# Designing a minibinder against a Parcubacteria DUF6922 protein

A binder at this site has to cover aromatic and aliphatic side chains while accommodating the charged and polar groups beside them. The target is a DUF6922 domain-containing protein from the Parcubacteria group, possibly just one domain of it, and the binder is a helical miniprotein of 64 residues. All structures and effects on binding described here come from computation, not experiment.

Target sequence: MLPNFLQTALWSYDLKKMTKNRYKNLIITQILNFGDWRQLQWLLQNYSAKEIKEVLKNPARGMWRADVINYWEKIFNIRIPKSKALKALWPPYAK

Starting binder: SLLERDRKFYIDFARENKDKLEGDAEEAIEDLESAETQEELNEVLEELYKENRTEMVNYYLEKQ

Every edit is to the binder. Each mutant is built on and compared with the current lead, initially the starting design.

## 1. Y49→H

Y49, in the binder's helix 3, rests against the target's D36 and W37. Histidine here is predicted to diminish binding sharply. It keeps W37 but loses D36, and contacts shift along binder helix 4. The smaller, more polar ring probably covers this surface less well.

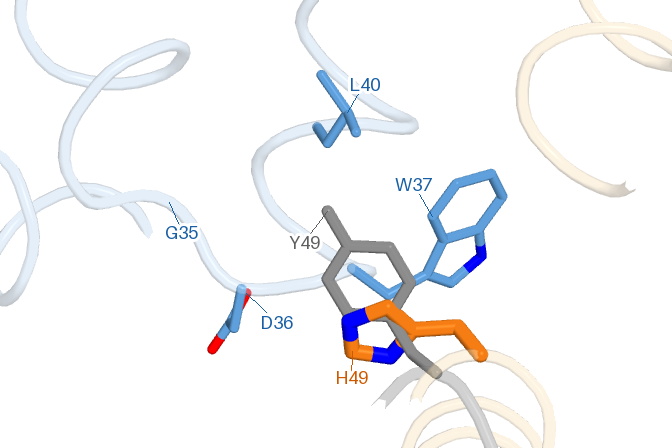
Y49→H near the target's G35, D36, W37 and L40, with the old side chain gray, the new one orange and target residues blue. Only one of the repeated predictions is pictured each time, with dashes for its possible hydrogen bonds; only those that persist from model to model count as bonds in the text.

## 2. M56→R

M56, in helix 4, also touches the target's W37. The arginine mutant is predicted to bind far more weakly. It has no reliable bound arrangement, plausibly because a charge is costly to bury in this nonpolar spot.

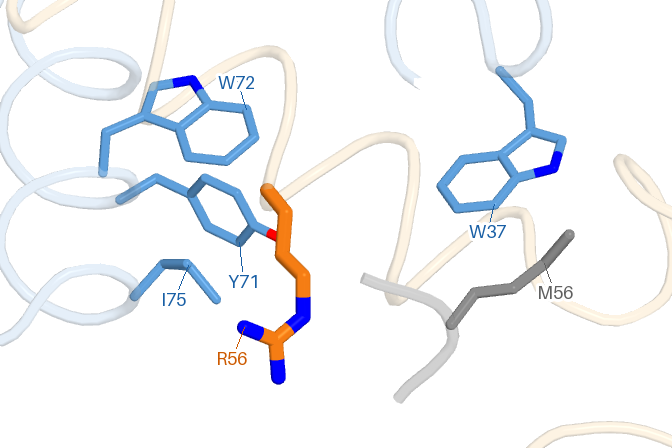
M56→R, overlaid on the earlier design's pose, with the target's W37, Y71, W72 and I75.

## 3. E46→A

E46, in helix 3, lies against the target's D36 and W37 and hydrogen-bonds to the backbone of W37 and R38, despite the nearby negative charge of D36. Alanine comes out far behind in the prediction. It makes no lasting contact, suggesting that the glutamate's interactions outweigh any repulsion.

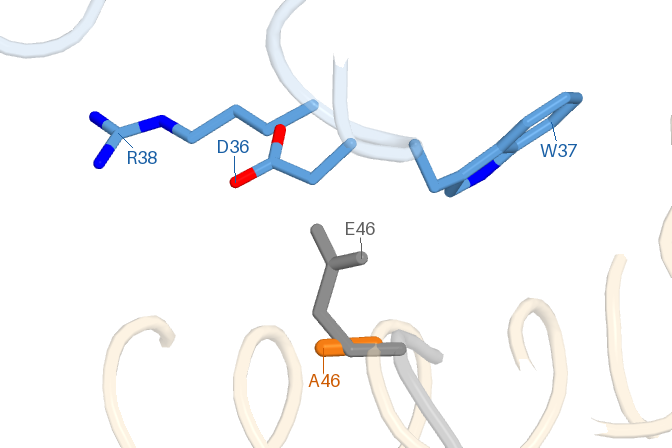
E46→A beside the target's D36, W37 and R38.

## 4. Y10→W

From helix 1, Y10 touches the target's W37 and hydrogen-bonds to W37 and Q41. With tryptophan, predicted binding drops steeply. The new ring still meets W37, but the hydrogen bonds disappear, as does binder V57's contact with the target's I75. An aromatic ring alone apparently cannot replace tyrosine with its hydroxyl.

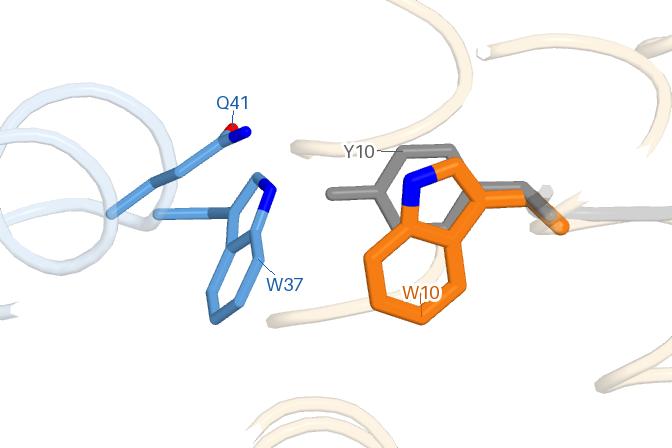
Y10→W with the target's W37 and Q41.

## 5. E46→N

This edit puts a shorter, neutral amide in place of the glutamate that holds the target's W37 and R38 backbone. The mutant is predicted to bind more weakly. N46 touches D36 and bonds to the W37 backbone but misses R38 in this model. Relief from repulsion seemingly does not repay that loss.

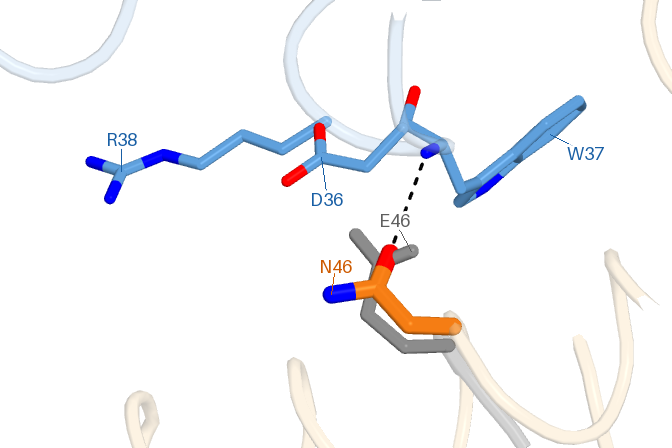
E46→N alongside the target's D36, W37 and R38.

## 6. E39→D

E39, in helix 3, has no persistent contact with the target. Aspartate leaves predicted binding about where it was. It is equally unengaged, as might be expected of a small change outside the contact surface, and the edit is not kept.

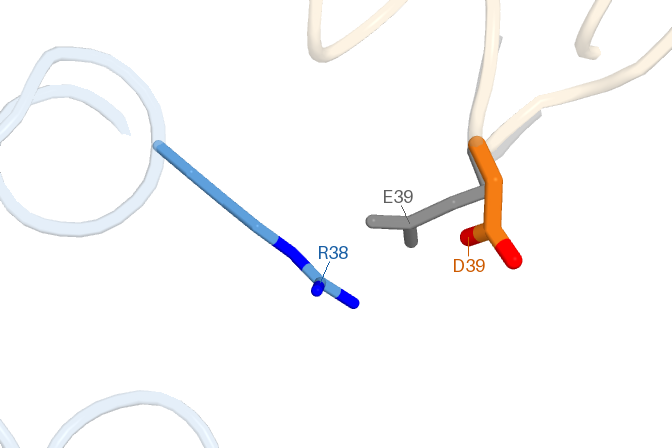
E39→D and the target's R38.

## 7. E46→D

Aspartate shortens the side chain bonded to the target's W37 and R38 backbone while preserving its charge. This is predicted to diminish binding greatly. D46 bonds only to the W37 backbone and no longer nestles against D36 or W37. It likely shares asparagine's incomplete hold while still paying for repulsion from D36.

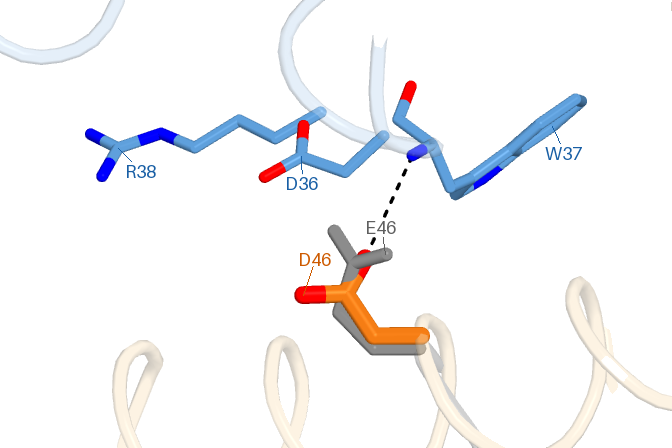
E46→D next to the target's D36, W37 and R38.

## 8. N42→F

N42, in helix 3, only grazes the target's R38. Phenylalanine is predicted to boost binding, and this mutant becomes the current lead. Its ring lies against W37, R38 and Q41, probably burying surface that asparagine leaves open. Binder E39 gains a salt bridge to R38 and binder T54 a hydrogen bond to the target's Y71, while Y49 loses touch with D36.

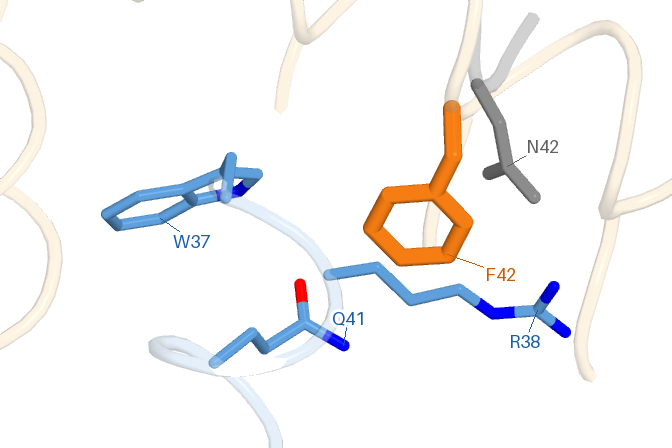
N42→F with the target's W37, R38 and Q41.

## 9. Y10→L

Leucine replaces the tyrosine that hydrogen-bonds to the target's W37 and Q41. The mutant falls far behind in the prediction, and no convincing complex emerges. Like tryptophan, leucine lacks the hydroxyl, which strengthens the case that this position needs it.

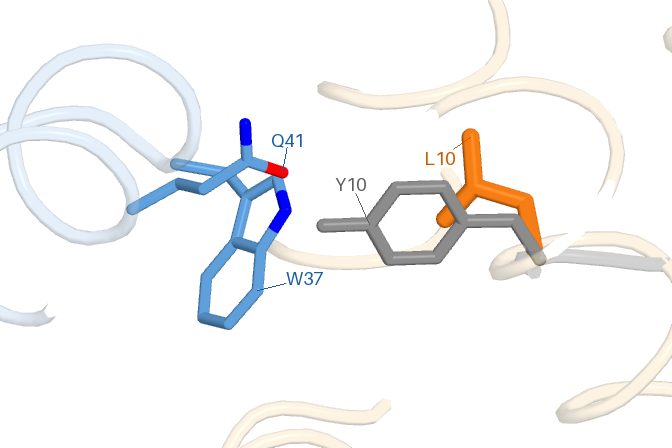
Y10→L, superimposed on the earlier design's pose, with the target's W37 and Q41.

## 10. N58→I

N58, in helix 4, just brushes the target's I75. Predicted binding is essentially unchanged with isoleucine, so the current lead stays. The contact remains marginal, presumably leaving little for a more hydrophobic side chain to bury.

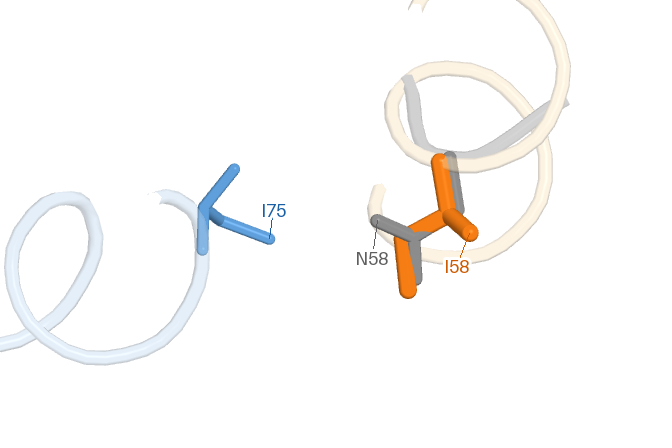
N58→I near the target's I75.

## 11. V57→S

V57, in helix 4, sits against the target's W72 and I75. Serine is predicted to weaken binding severely. The model finds no dependable placement for this mutant; a small polar residue probably leaves the hydrophobic patch unfilled.

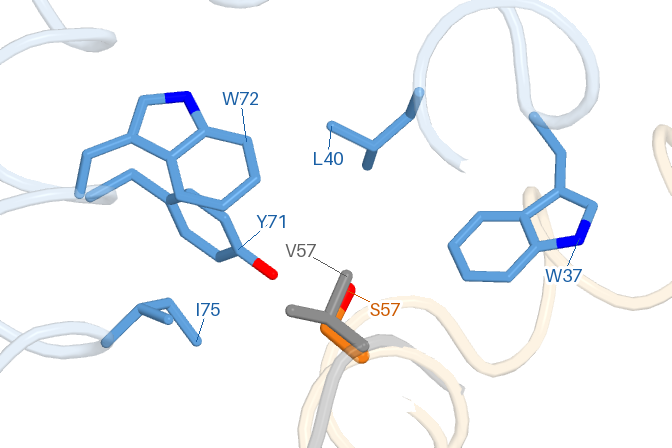
V57→S, placed on the earlier design's pose, with the target's W37, L40, Y71, W72 and I75.

## 12. Y60→F + L61→I

In helix 4, Y60 covers the target's W37, Q41 and L44 and hydrogen-bonds to Q45, while L61 touches L44. The pair comes out level in the prediction and is not adopted. F60 retains the ring contacts and touches Q45 without a hydrogen bond, and I61 meets L44 and F76. The hydroxyl may be dispensable, though the edits could offset each other.

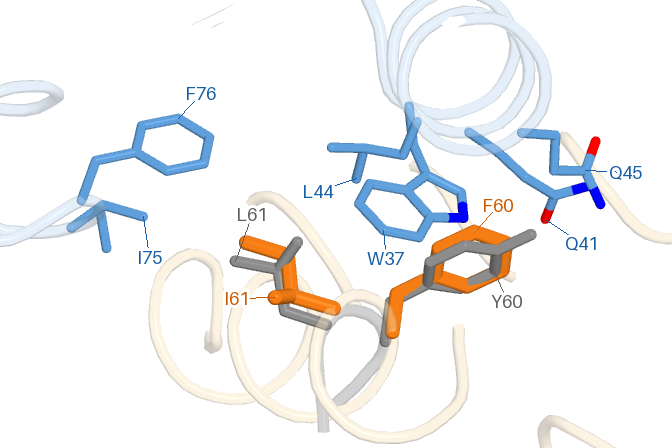
Y60→F + L61→I with the target's W37, Q41, L44, Q45, I75 and F76.

## 13. L45→M

L45, in helix 3, presses against the target's W37. With methionine, the binder is predicted to bind much more weakly. M45 hardly reaches W37, and although binder Y49 regains D36, V57 loses the target's I75. Leucine's branched shape seems to fit better than a flexible, unbranched chain.

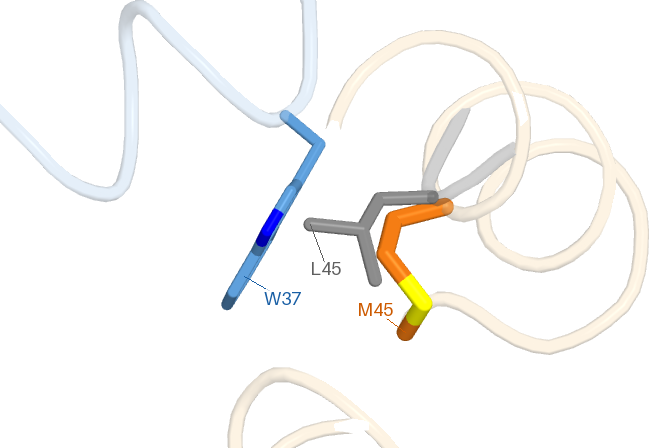
L45→M beside the target's W37.

## 14. E39→D + V57→I

In the current lead, E39 forms a salt bridge with the target's R38, and V57 touches W72 and I75. This mutant comes out ahead in the prediction and takes over as the current lead, with both edits. D39 preserves the salt bridge, while I57 adds the target's L40 and Y71 to valine's contacts. Fuller hydrophobic packing is a plausible cause, but neither edit is isolated here, and the neutral result for E39→D predates the salt bridge.

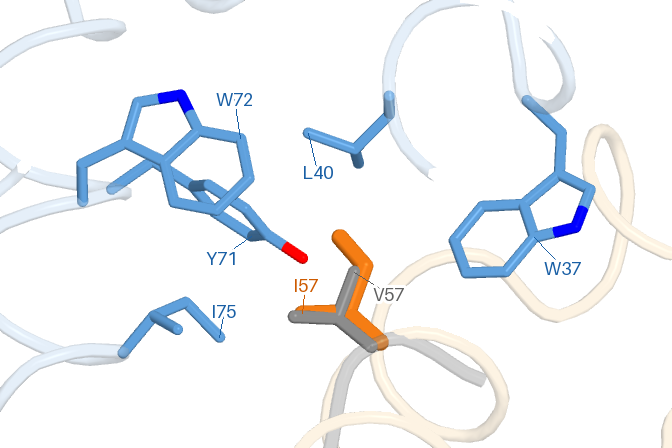
V57→I among the target's W37, L40, Y71, W72 and I75.

## 15. L45→Y + N58→F

Aromatic rings replace L45, which touches the target's W37, and N58, which skims I75. Together they are predicted to diminish binding. Y45 still meets W37 and F58 settles onto I75, but binder F42 loses W37 and Q41, and D39 loses its bridge to R38. The bulky tyrosine may disturb its helix 3 neighbours, although the effects of the edits cannot be separated.

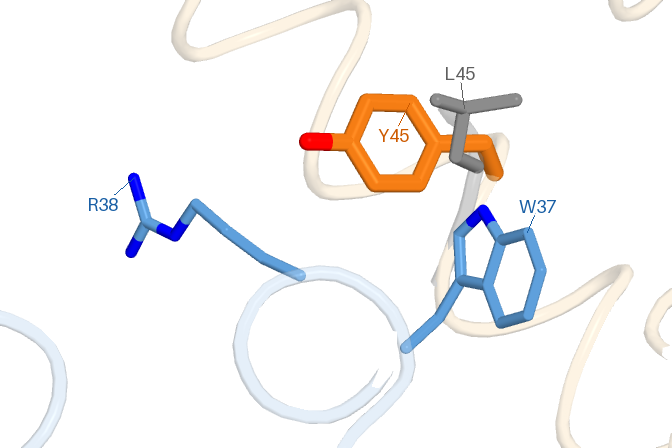
L45→Y with the target's W37 and R38.

## 16. L45→I

Here the leucine against the target's W37 becomes its isomer. The mutant comes out behind in the prediction. I45 keeps that contact, yet F42 again loses W37 and Q41, and the D39 salt bridge breaks. Since size is unchanged, leucine's particular shape probably helps seat this part of helix 3.

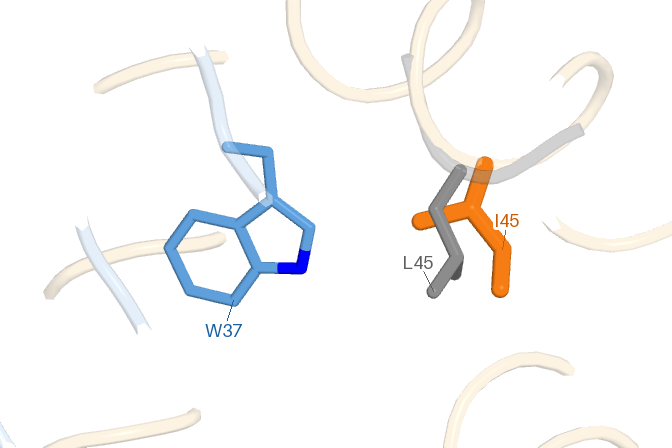
L45→I against the target's W37.

## 17. E46→N + M56→L

E46 bonds to the target's W37 and R38 backbone, and M56 touches W37. The combination makes no appreciable difference to predicted binding and is not carried forward. This time N46 reaches the backbone of R38 as well as W37 and also hydrogen-bonds to D36. L56 maintains contact with W37, while binder L61 loses the target's F76. The fuller hydrogen bonding may explain why asparagine is tolerated now, but either L56 or the changed lead could be responsible.

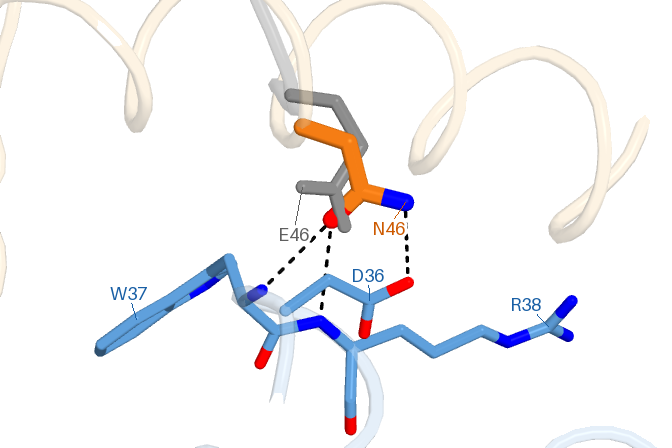
E46→N with the target's D36, W37 and R38.

## 18. F42→L

F42 spans the target's W37, R38 and Q41. The leucine mutant is predicted to bind more weakly. L42 touches only R38, the D39 salt bridge disappears, and helix 4 loses contacts with the target's I75 and F76. A broad ring appears to matter here beyond simple hydrophobicity.

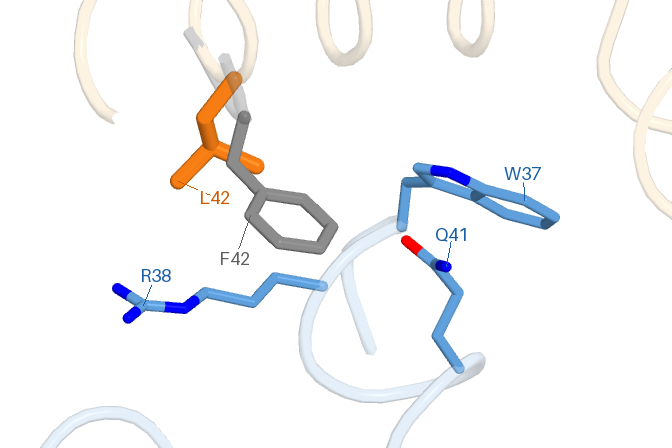
F42→L near the target's W37, R38 and Q41.

## 19. D6→K

D6, in helix 1, makes only glancing contact with the target's Q41. Reversing its charge is predicted to diminish binding. K6 is just as peripheral, so the contacts do not explain the result.

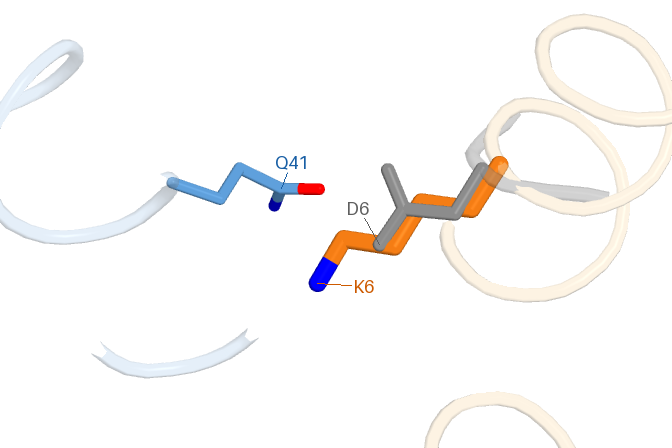
D6→K and the target's Q41.

## The final design and what the target favors

The best design is mutant 14, carrying E39→D + N42→F + V57→I. It is predicted to bind far more tightly than the starting design, with a confidently modelled interface.

Final binder: SLLERDRKFYIDFARENKDKLEGDAEEAIEDLESAETQDELFEVLEELYKENRTEMINYYLEKQ

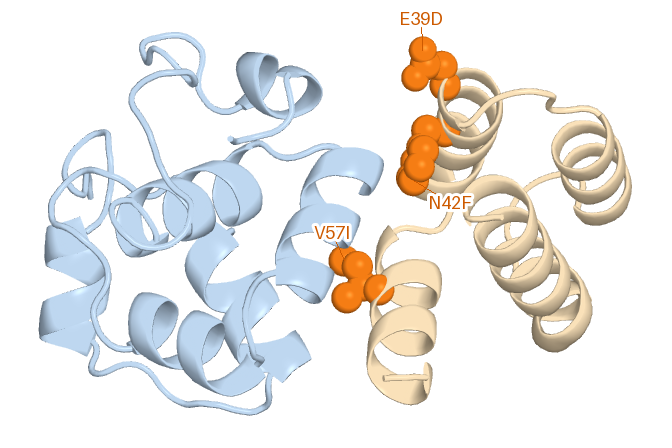
The whole final complex, with the target pale blue, the binder pale orange and side chains that differ from the start as orange spheres.

Above all, the predictions favor a close-fitting enclosure around the target's W37. On the binder, that means tyrosine at 10 for its hydrogen bonds, phenylalanine at 42, leucine at 45, tyrosine at 49, a nonpolar residue at 56 and an aromatic ring at 60.

Position 46 needs a side chain that hydrogen-bonds to the target's W37 and R38 backbone. Glutamate does so despite the neighbouring D36, whereas asparagine is tolerated only in one combination. An acidic residue at binder position 39 can pair with R38 once F42 is present. The target's patch of L40, Y71, W72 and I75 suits a branched hydrophobic residue at 57, isoleucine in the best design, while an aliphatic residue at 61 covers L44 and F76.

The predictions disfavor arginine at binder position 56, serine at 57, alanine or aspartate at 46, histidine at 49, leucine at 42 and lysine at 6. They also argue against replacing Y10 or L45, where even chemically similar substitutes fall short.